The starting design was an antibody Fv set against a bacterial glutathione S-transferase.

Target sequence: MAEGLKLADCINETCPWSGEPVSADSLIVYQDNVVGFCNPGCRDKFQKAVQLFDGIASQRPGEAN

Starting design: VH: QLQLQESGPGLVKPSETLTLTCTVSGGSISKIFIWWVWIRQPPGKGLEWIGHIFSNVITIYNPSLKSRVTVSVDTSKNQFSLKLNSVAATDTALYYCARSEVVKGTPGFAIWGQGTLVTVSS VL: QSALTQPASVSGSPGQSITISCTGTSSDLGKSLFVSWYQQHPGKAPELMIYKVSERPSGVSDRFSGSKSGNTASLTISGLQAEDEADYYCSSLNKGGNWVFGGGTKLTVL

The predicted pose of the binder on its target:
Amino acid sequence: MAEGLKLADCINETCPWSGEPVSADSLIVYQDNVVGFCNPGCRDKFQKAVQLFDGIASQRPGEAN
Amino acid sequence: QLQLQESGPGLVKPSETLTLTCTVSGGSISKIFIWWVWIRQPPGKGLEWIGHIFSNVITIYNPSLKSRVTVSVDTSKNQFSLKLNSVAATDTALYYCARSEVVKGTPGFAIWGQGTLVTVSS
Amino acid sequence: QSALTQPASVSGSPGQSITISCTGTSSDLGKSLFVSWYQQHPGKAPELMIYKVSERPSGVSDRFSGSKSGNTASLTISGLQAEDEADYYCSSLNKGGNWVFGGGTKLTVL
């Protein structure tokens, strides 16, 4: 099975929202870095905010090549 | 070596918009997982958080100021800015920009500008 | 008014220990892990002394320590020195994602 993101590659040790340690089940890639959160809920909130921002900023070139 | 410097008018008339800019040197404003923060201190009084932008994406403002405040980033100039609409005498304060990051373990305001005094007067 | 409550002033003699309290609601302080303390000398920008409740930045004396129990955070300064005379502010990132400050405490070294 292909490996997911690894806690060892995460650039932050502490969740920016809660101050709790980063959990391995709550990692994402953001701007070519592995970043993490204390739980999936915090990760998903950040991911939604990023997607909303990117959708606004990249309206014209919406196609990935 | 990273430094912050506030710039903007020292005097603003009531009901006008205050615009301040914080210039970042010795580091990139595009670095992720950073709070870019505005804080003010009325003369002889305590510190008040105005608002911040986190990772250039998420803005959050002090509820008492939210209707009048905007924080934004200009990555091409390595700057972030504060706009405060409809100013009154009670907005007279020393305005600081500050930086906090979570990546290297100092998620308090470790870096501050020198502050710039803004006086609201007719 | 300030979301976090601090005493207006405290005093101590050189060589003694003093503690400054910072009290808030559960949402503003009790459940926060991002509690910090700042020292401000007259005419100067605040300086970070404690972050994450009890951590010291590089260069801050180990005479400064922080703790939190329930809804109260505390800054303790041991071995008090004249240069410690300043205003002190607590701050927290609350559960609503807002930074809040205490009203400040003037420390006098007698």

All structures and binding outcomes described here were computed predictions, and none was measured. Numbering runs sequentially along each chain; antibody residues are marked VH or VL, and unmarked residues belong to the target.

VH F33, W35, F54 and V102 gathered around P16, in a target loop. CDR-H2 reached the helical residues F46, A49, V50 and F53, while CDR-L1 lay along the loop between T14 and E20. Each step altered the working design, meaning the best design up to that point.

The first step combined VH I32→F and VH V57→N. The isoleucine had rested against I11, Y30, Q31 and N33, and the valine against A49, V50 and F53. The result was a predicted loss, and the Fv could not be placed reliably. Either crowding by the ring or a polar amide on the hydrophobic helix could have been responsible.

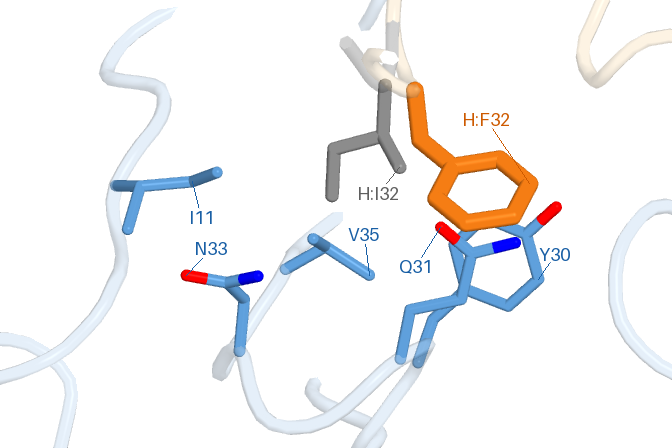
VH I32→F overlaid on the earlier pose near I11, Y30, Q31 and N33, with the old side chain gray, the new one orange and target residues blue. Dashes in these pictures mark polar contacts in a single prediction; some don't hold up in repeat predictions, and the text doesn't count them.

Next came VH S55→P, at a serine whose backbone had hydrogen-bonded to Y30. A predicted loss followed, with no dependable binding arrangement. Proline lacks an amide hydrogen and restricts the backbone, so it may have disturbed that bond or the shape of CDR-H2.

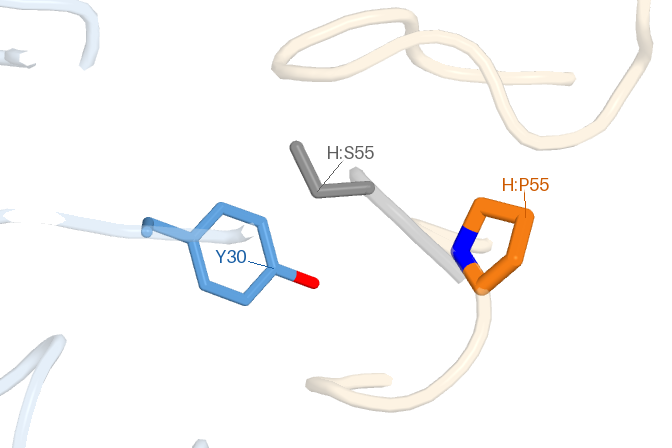
VH S55→P beside Y30, overlaid on the earlier pose.

The third step paired VH V57→L, facing A49, V50 and F53, with VL L33→I, facing G19 and E20. Together they produced a predicted loss and left the interface uncertain. Both changes preserved hydrophobicity, which suggested a problem of shape at one site or both.

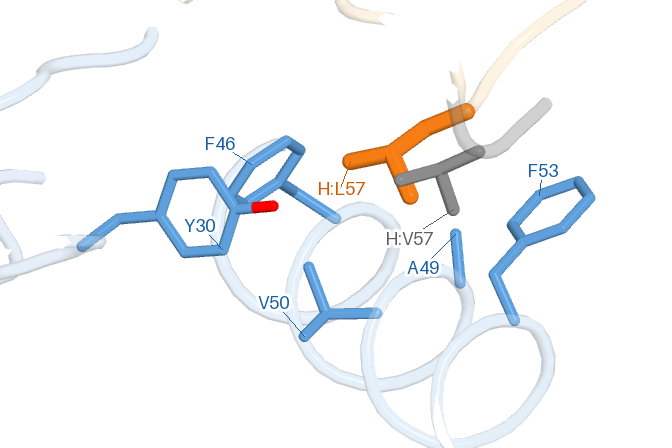
VH V57→L with Y30, F46, A49, V50 and F53.

Step four made VL L33→Y and VL F34→L. The original leucine had touched G19 and E20, and the phenylalanine T14, P16 and G19. This was a predicted gain, and both changes entered the working design. VL Y33 lay against E20 and P21, while VL L34 kept T14 and G19 but left P16. Elsewhere, VH I60 met W17 and VH I32 withdrew from Q31. Moving the aromatic ring one position may have suited the loop's contour, though neither change was isolated here.

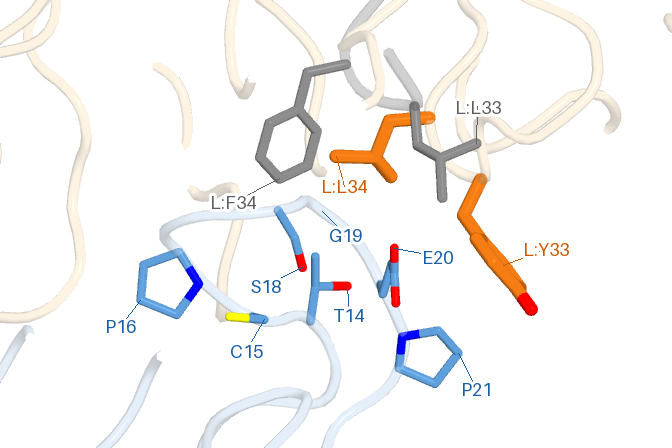
VL L33→Y and VL F34→L with T14, P16, G19, E20 and P21.

In step five, VH W35→E replaced a tryptophan that had lain against P16. The predicted loss was large, and no trustworthy complex emerged. Aromatic faces pair well with proline rings, and glutamate probably removed that support while bringing charge into a nonpolar cluster.

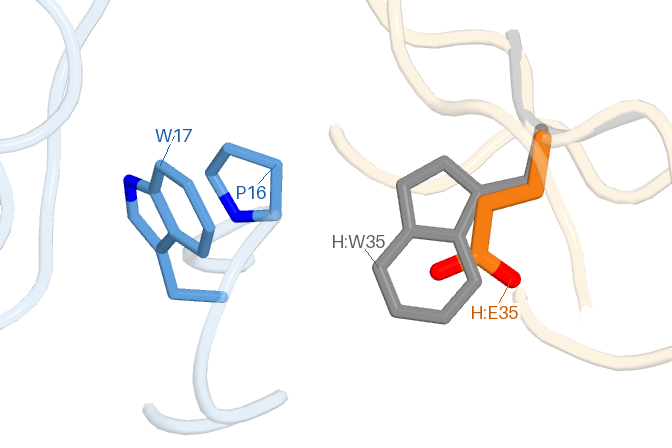
VH W35→E near P16 and W17, overlaid on the earlier pose.

Step six brought together VH I60→V, VH V103→G and VL L34→Y. VH I60 had contacted W17, VH V103 had grazed I11 and N12, and VL L34 had covered T14 and G19. The combination gave a predicted loss. The Fv shifted: VH V60 held no steady contact, VH G103 only brushed I11, VL Y34 only brushed T14, and VH F54 left F46. Trimming two side chains while enlarging a third plausibly loosened the fit.

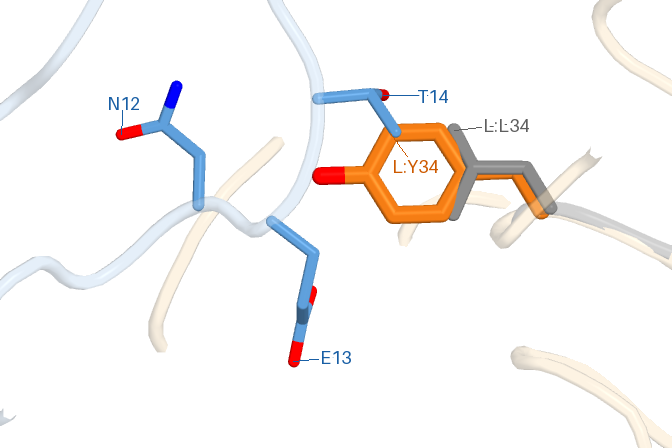
VL L34→Y near N12, E13 and T14, with the old binder overlaid on the new pose.

VH I32→T and VH I60→L made up step seven. The first isoleucine had touched I11, Y30 and N33, the second W17. A large predicted loss resulted, and the Fv's position was unresolved. Threonine's smaller nonpolar surface or leucine's different branching might have accounted for it.

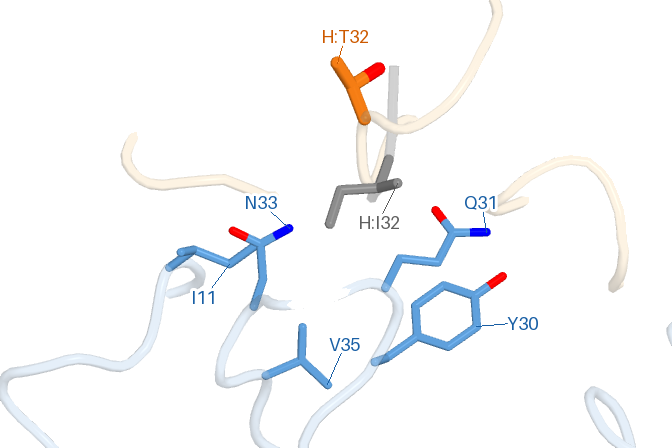
VH I32→T among I11, Y30, Q31, N33 and V35.

Step eight tried VH V57→F, where the valine by then leaned only on F53. It yielded a predicted gain and was kept. The phenylalanine spanned A49, V50 and F53, so the benefit likely came from covering more of the helix's hydrophobic face.

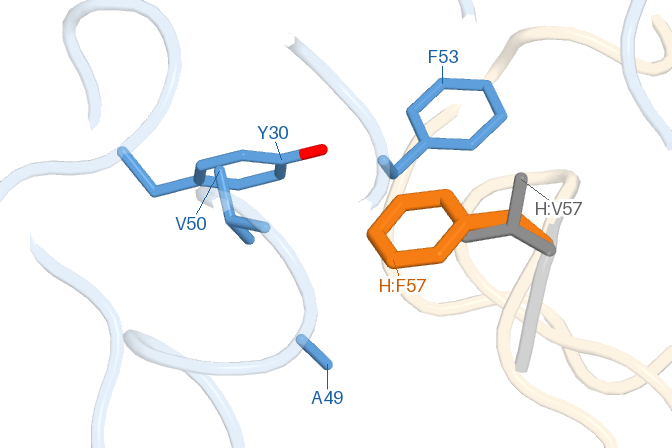
VH V57→F with Y30, A49, V50 and F53.

In step nine, VH I32→N altered the residue against I11, Y30 and N33, and VH F57→M the one against A49, V50 and F53. The pair brought a large predicted loss, without a credible bound structure. A polar side chain beside I11 and Y30, removal of the ring from the helix, or both could have been the cause.

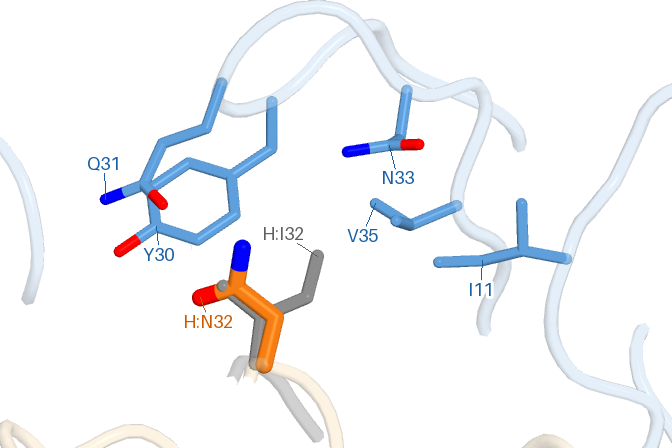
VH I32→N near I11, Y30, Q31 and N33, overlaid on the earlier pose.

Step ten joined VH V103→T to VL G97→S. The valine had rested on I11, and the glycine had just reached W17. With a predicted gain, both passed into the working design. VH T103 retained I11, and VL S97 hydrogen-bonded to the backbone of W17. VH K104 also picked up E13, while VH F54 lost touch with W17. The new bond was a plausible source of the gain, but the threonine may have contributed too.

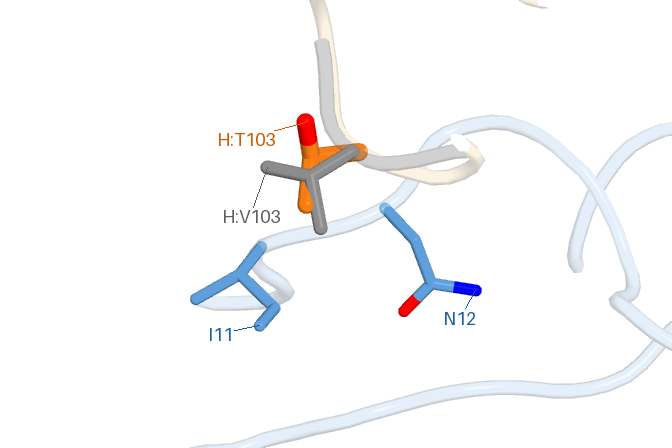
VH V103→T beside I11 and N12.

Step eleven introduced VH S55→N and VL K95→S. The serine had made glancing contact with Y30 and F46, and the lysine had formed a salt bridge with E20. Predicted binding was about level, so the working design stood. VH N55 hydrogen-bonded to Y30 and VH V102 reached N12, whereas VL S95 found no lasting partner.

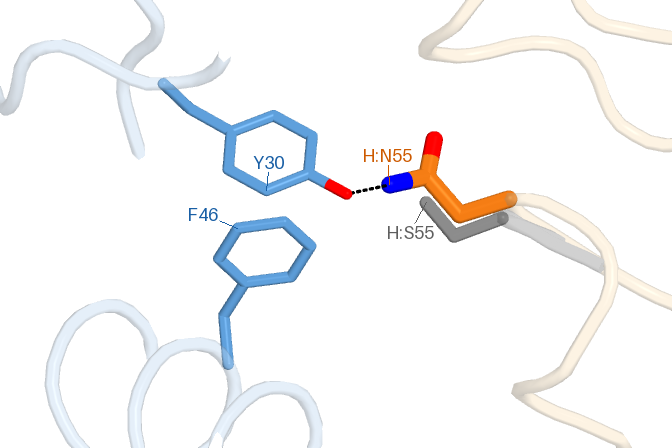
VH S55→N with Y30 and F46.

Step twelve made VH S55→N alone, again replacing the serine that skimmed Y30 and F46. The prediction showed neither clear gain nor loss, and the change was set aside. The bond to Y30 and the contact of VH V102 with N12 both reappeared. Read with the previous step, this suggested that neither that bond nor the VL K95 salt bridge was worth much on balance, perhaps because polar groups must shed water to pair.

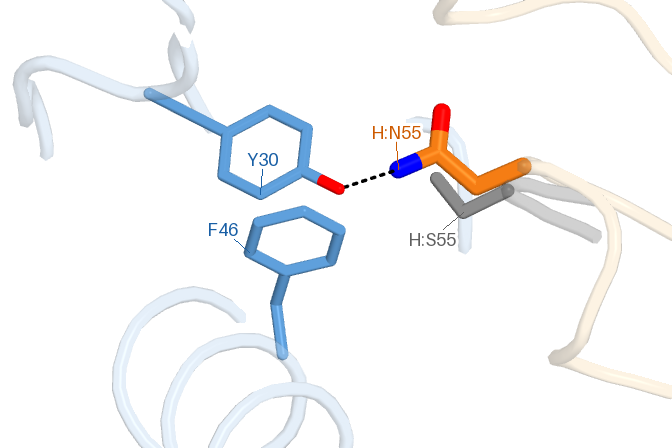
VH S55→N beside Y30 and F46.

Step thirteen combined VH S55→N, VH S100→A and VL K95→S. VH S55 had brushed Y30 and F46, VL K95 had paired with E20, and VH S100 had made no consistent target contact. The outcome was a predicted gain, and all three were carried forward. VH N55 bonded to Y30, and VL S95 lightly met W17, S18 and E20. VH V102 reached N12, VL K31 took over E20 from VL Y33, and VL Y33 formed a backbone-to-backbone bond with G19. VH W35 lost a hydrogen bond to the P16 backbone, and VH F54 left F46. Only VH S100→A distinguished this variant from step eleven, so it mattered in this combination. The alanine still had no steady contact to explain its effect, and may have acted through the shape of CDR-H3.

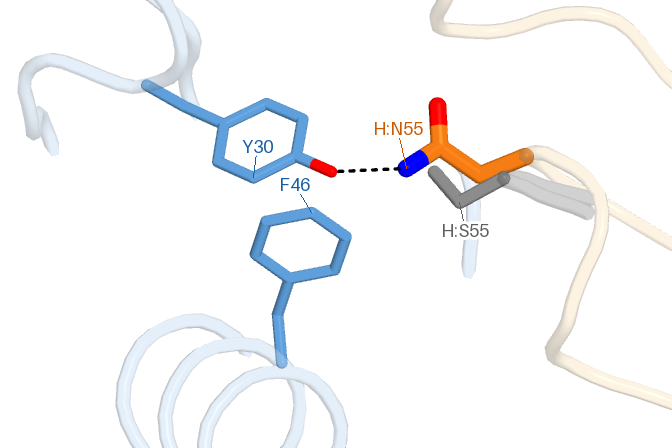
VH S55→N near Y30 and F46.

Step fourteen made VH N56→G and VH T59→A, at positions with no regular hold on the target. Predicted binding hardly moved, and neither was retained. VH G56 grazed A64, VH A59 remained unengaged, VH N55 gained F46 and VH I32 lost I11. The replaced side chains seemed peripheral to recognition.

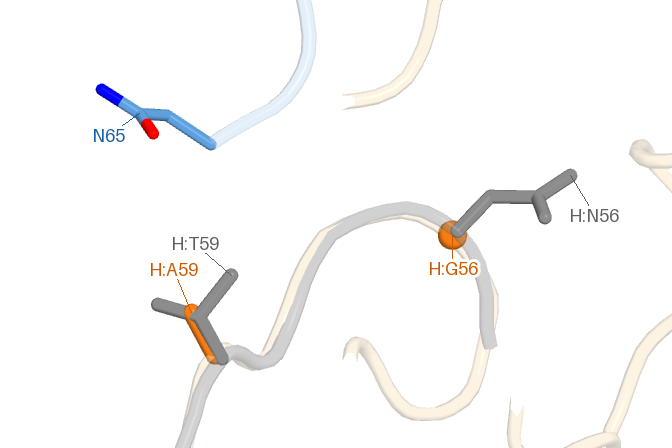
VH N56→G and VH T59→A with target N65.

In step fifteen, VL Y33→L restored the original leucine where tyrosine had touched P21 and bonded through its backbone to G19. The change was about neutral in the prediction, and tyrosine stayed. Leucine preserved both interactions and added T14, while VH I32 lost I11. The ring was apparently dispensable in this setting, consistent with a bond made by the backbone.

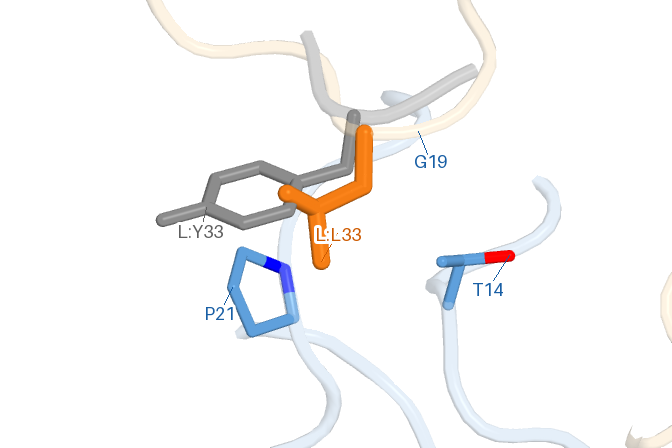
VL Y33→L with T14, G19 and P21.

The best design overall was that of step thirteen, a large predicted gain over the start with a confidently modelled interface. It carried VH S55→N, V57→F, S100→A and V103→T, together with VL L33→Y, F34→L, K95→S and G97→S.

Final design: VH: QLQLQESGPGLVKPSETLTLTCTVSGGSISKIFIWWVWIRQPPGKGLEWIGHIFNNFITIYNPSLKSRVTVSVDTSKNQFSLKLNSVAATDTALYYCARAEVTKGTPGFAIWGQGTLVTVSS VL: QSALTQPASVSGSPGQSITISCTGTSSDLGKSYLVSWYQQHPGKAPELMIYKVSERPSGVSDRFSGSKSGNTASLTISGLQAEDEADYYCSSLNSGSNWVFGGGTKLTVL

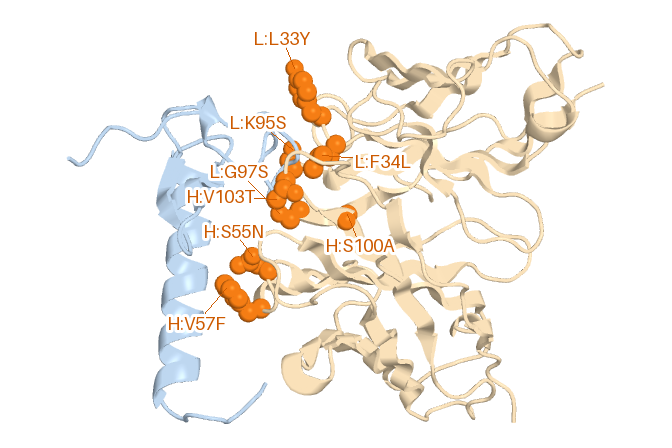
The whole final complex, with the target pale blue, the binder pale orange and side chains that differ from the start as orange spheres.

The predictions favored a hydrophobic, largely aromatic center. VH F33, W35, F54 and V102 surrounded P16, VH I58 lay against W17, F46 and A49, and phenylalanine at VH 57 covered A49, V50 and F53. Of these, VH W35 and F57 had the support of single changes. Isoleucine remained the safest choice at VH 32, against I11, Y30 and N33, and at VH 60, although every replacement at those sites came with other changes.

Around that center, the predictions favored hydrogen bonds to the target's loop backbone: VL S97 to W17, VL 33 to G19, and VH K104 to A8, C10 and I11. Tyrosine or leucine served at VL 33, alongside leucine at VL 34 and a salt bridge from VL K52 to E13. Alanine was favored at VH 100 in the company of VH N55 and VL S95. The predictions disfavored glutamate in place of VH W35 and proline at VH 55 and, less certainly, polar or bulky replacements at VH 32 and stripping hydrophobic surface from several contacts at once.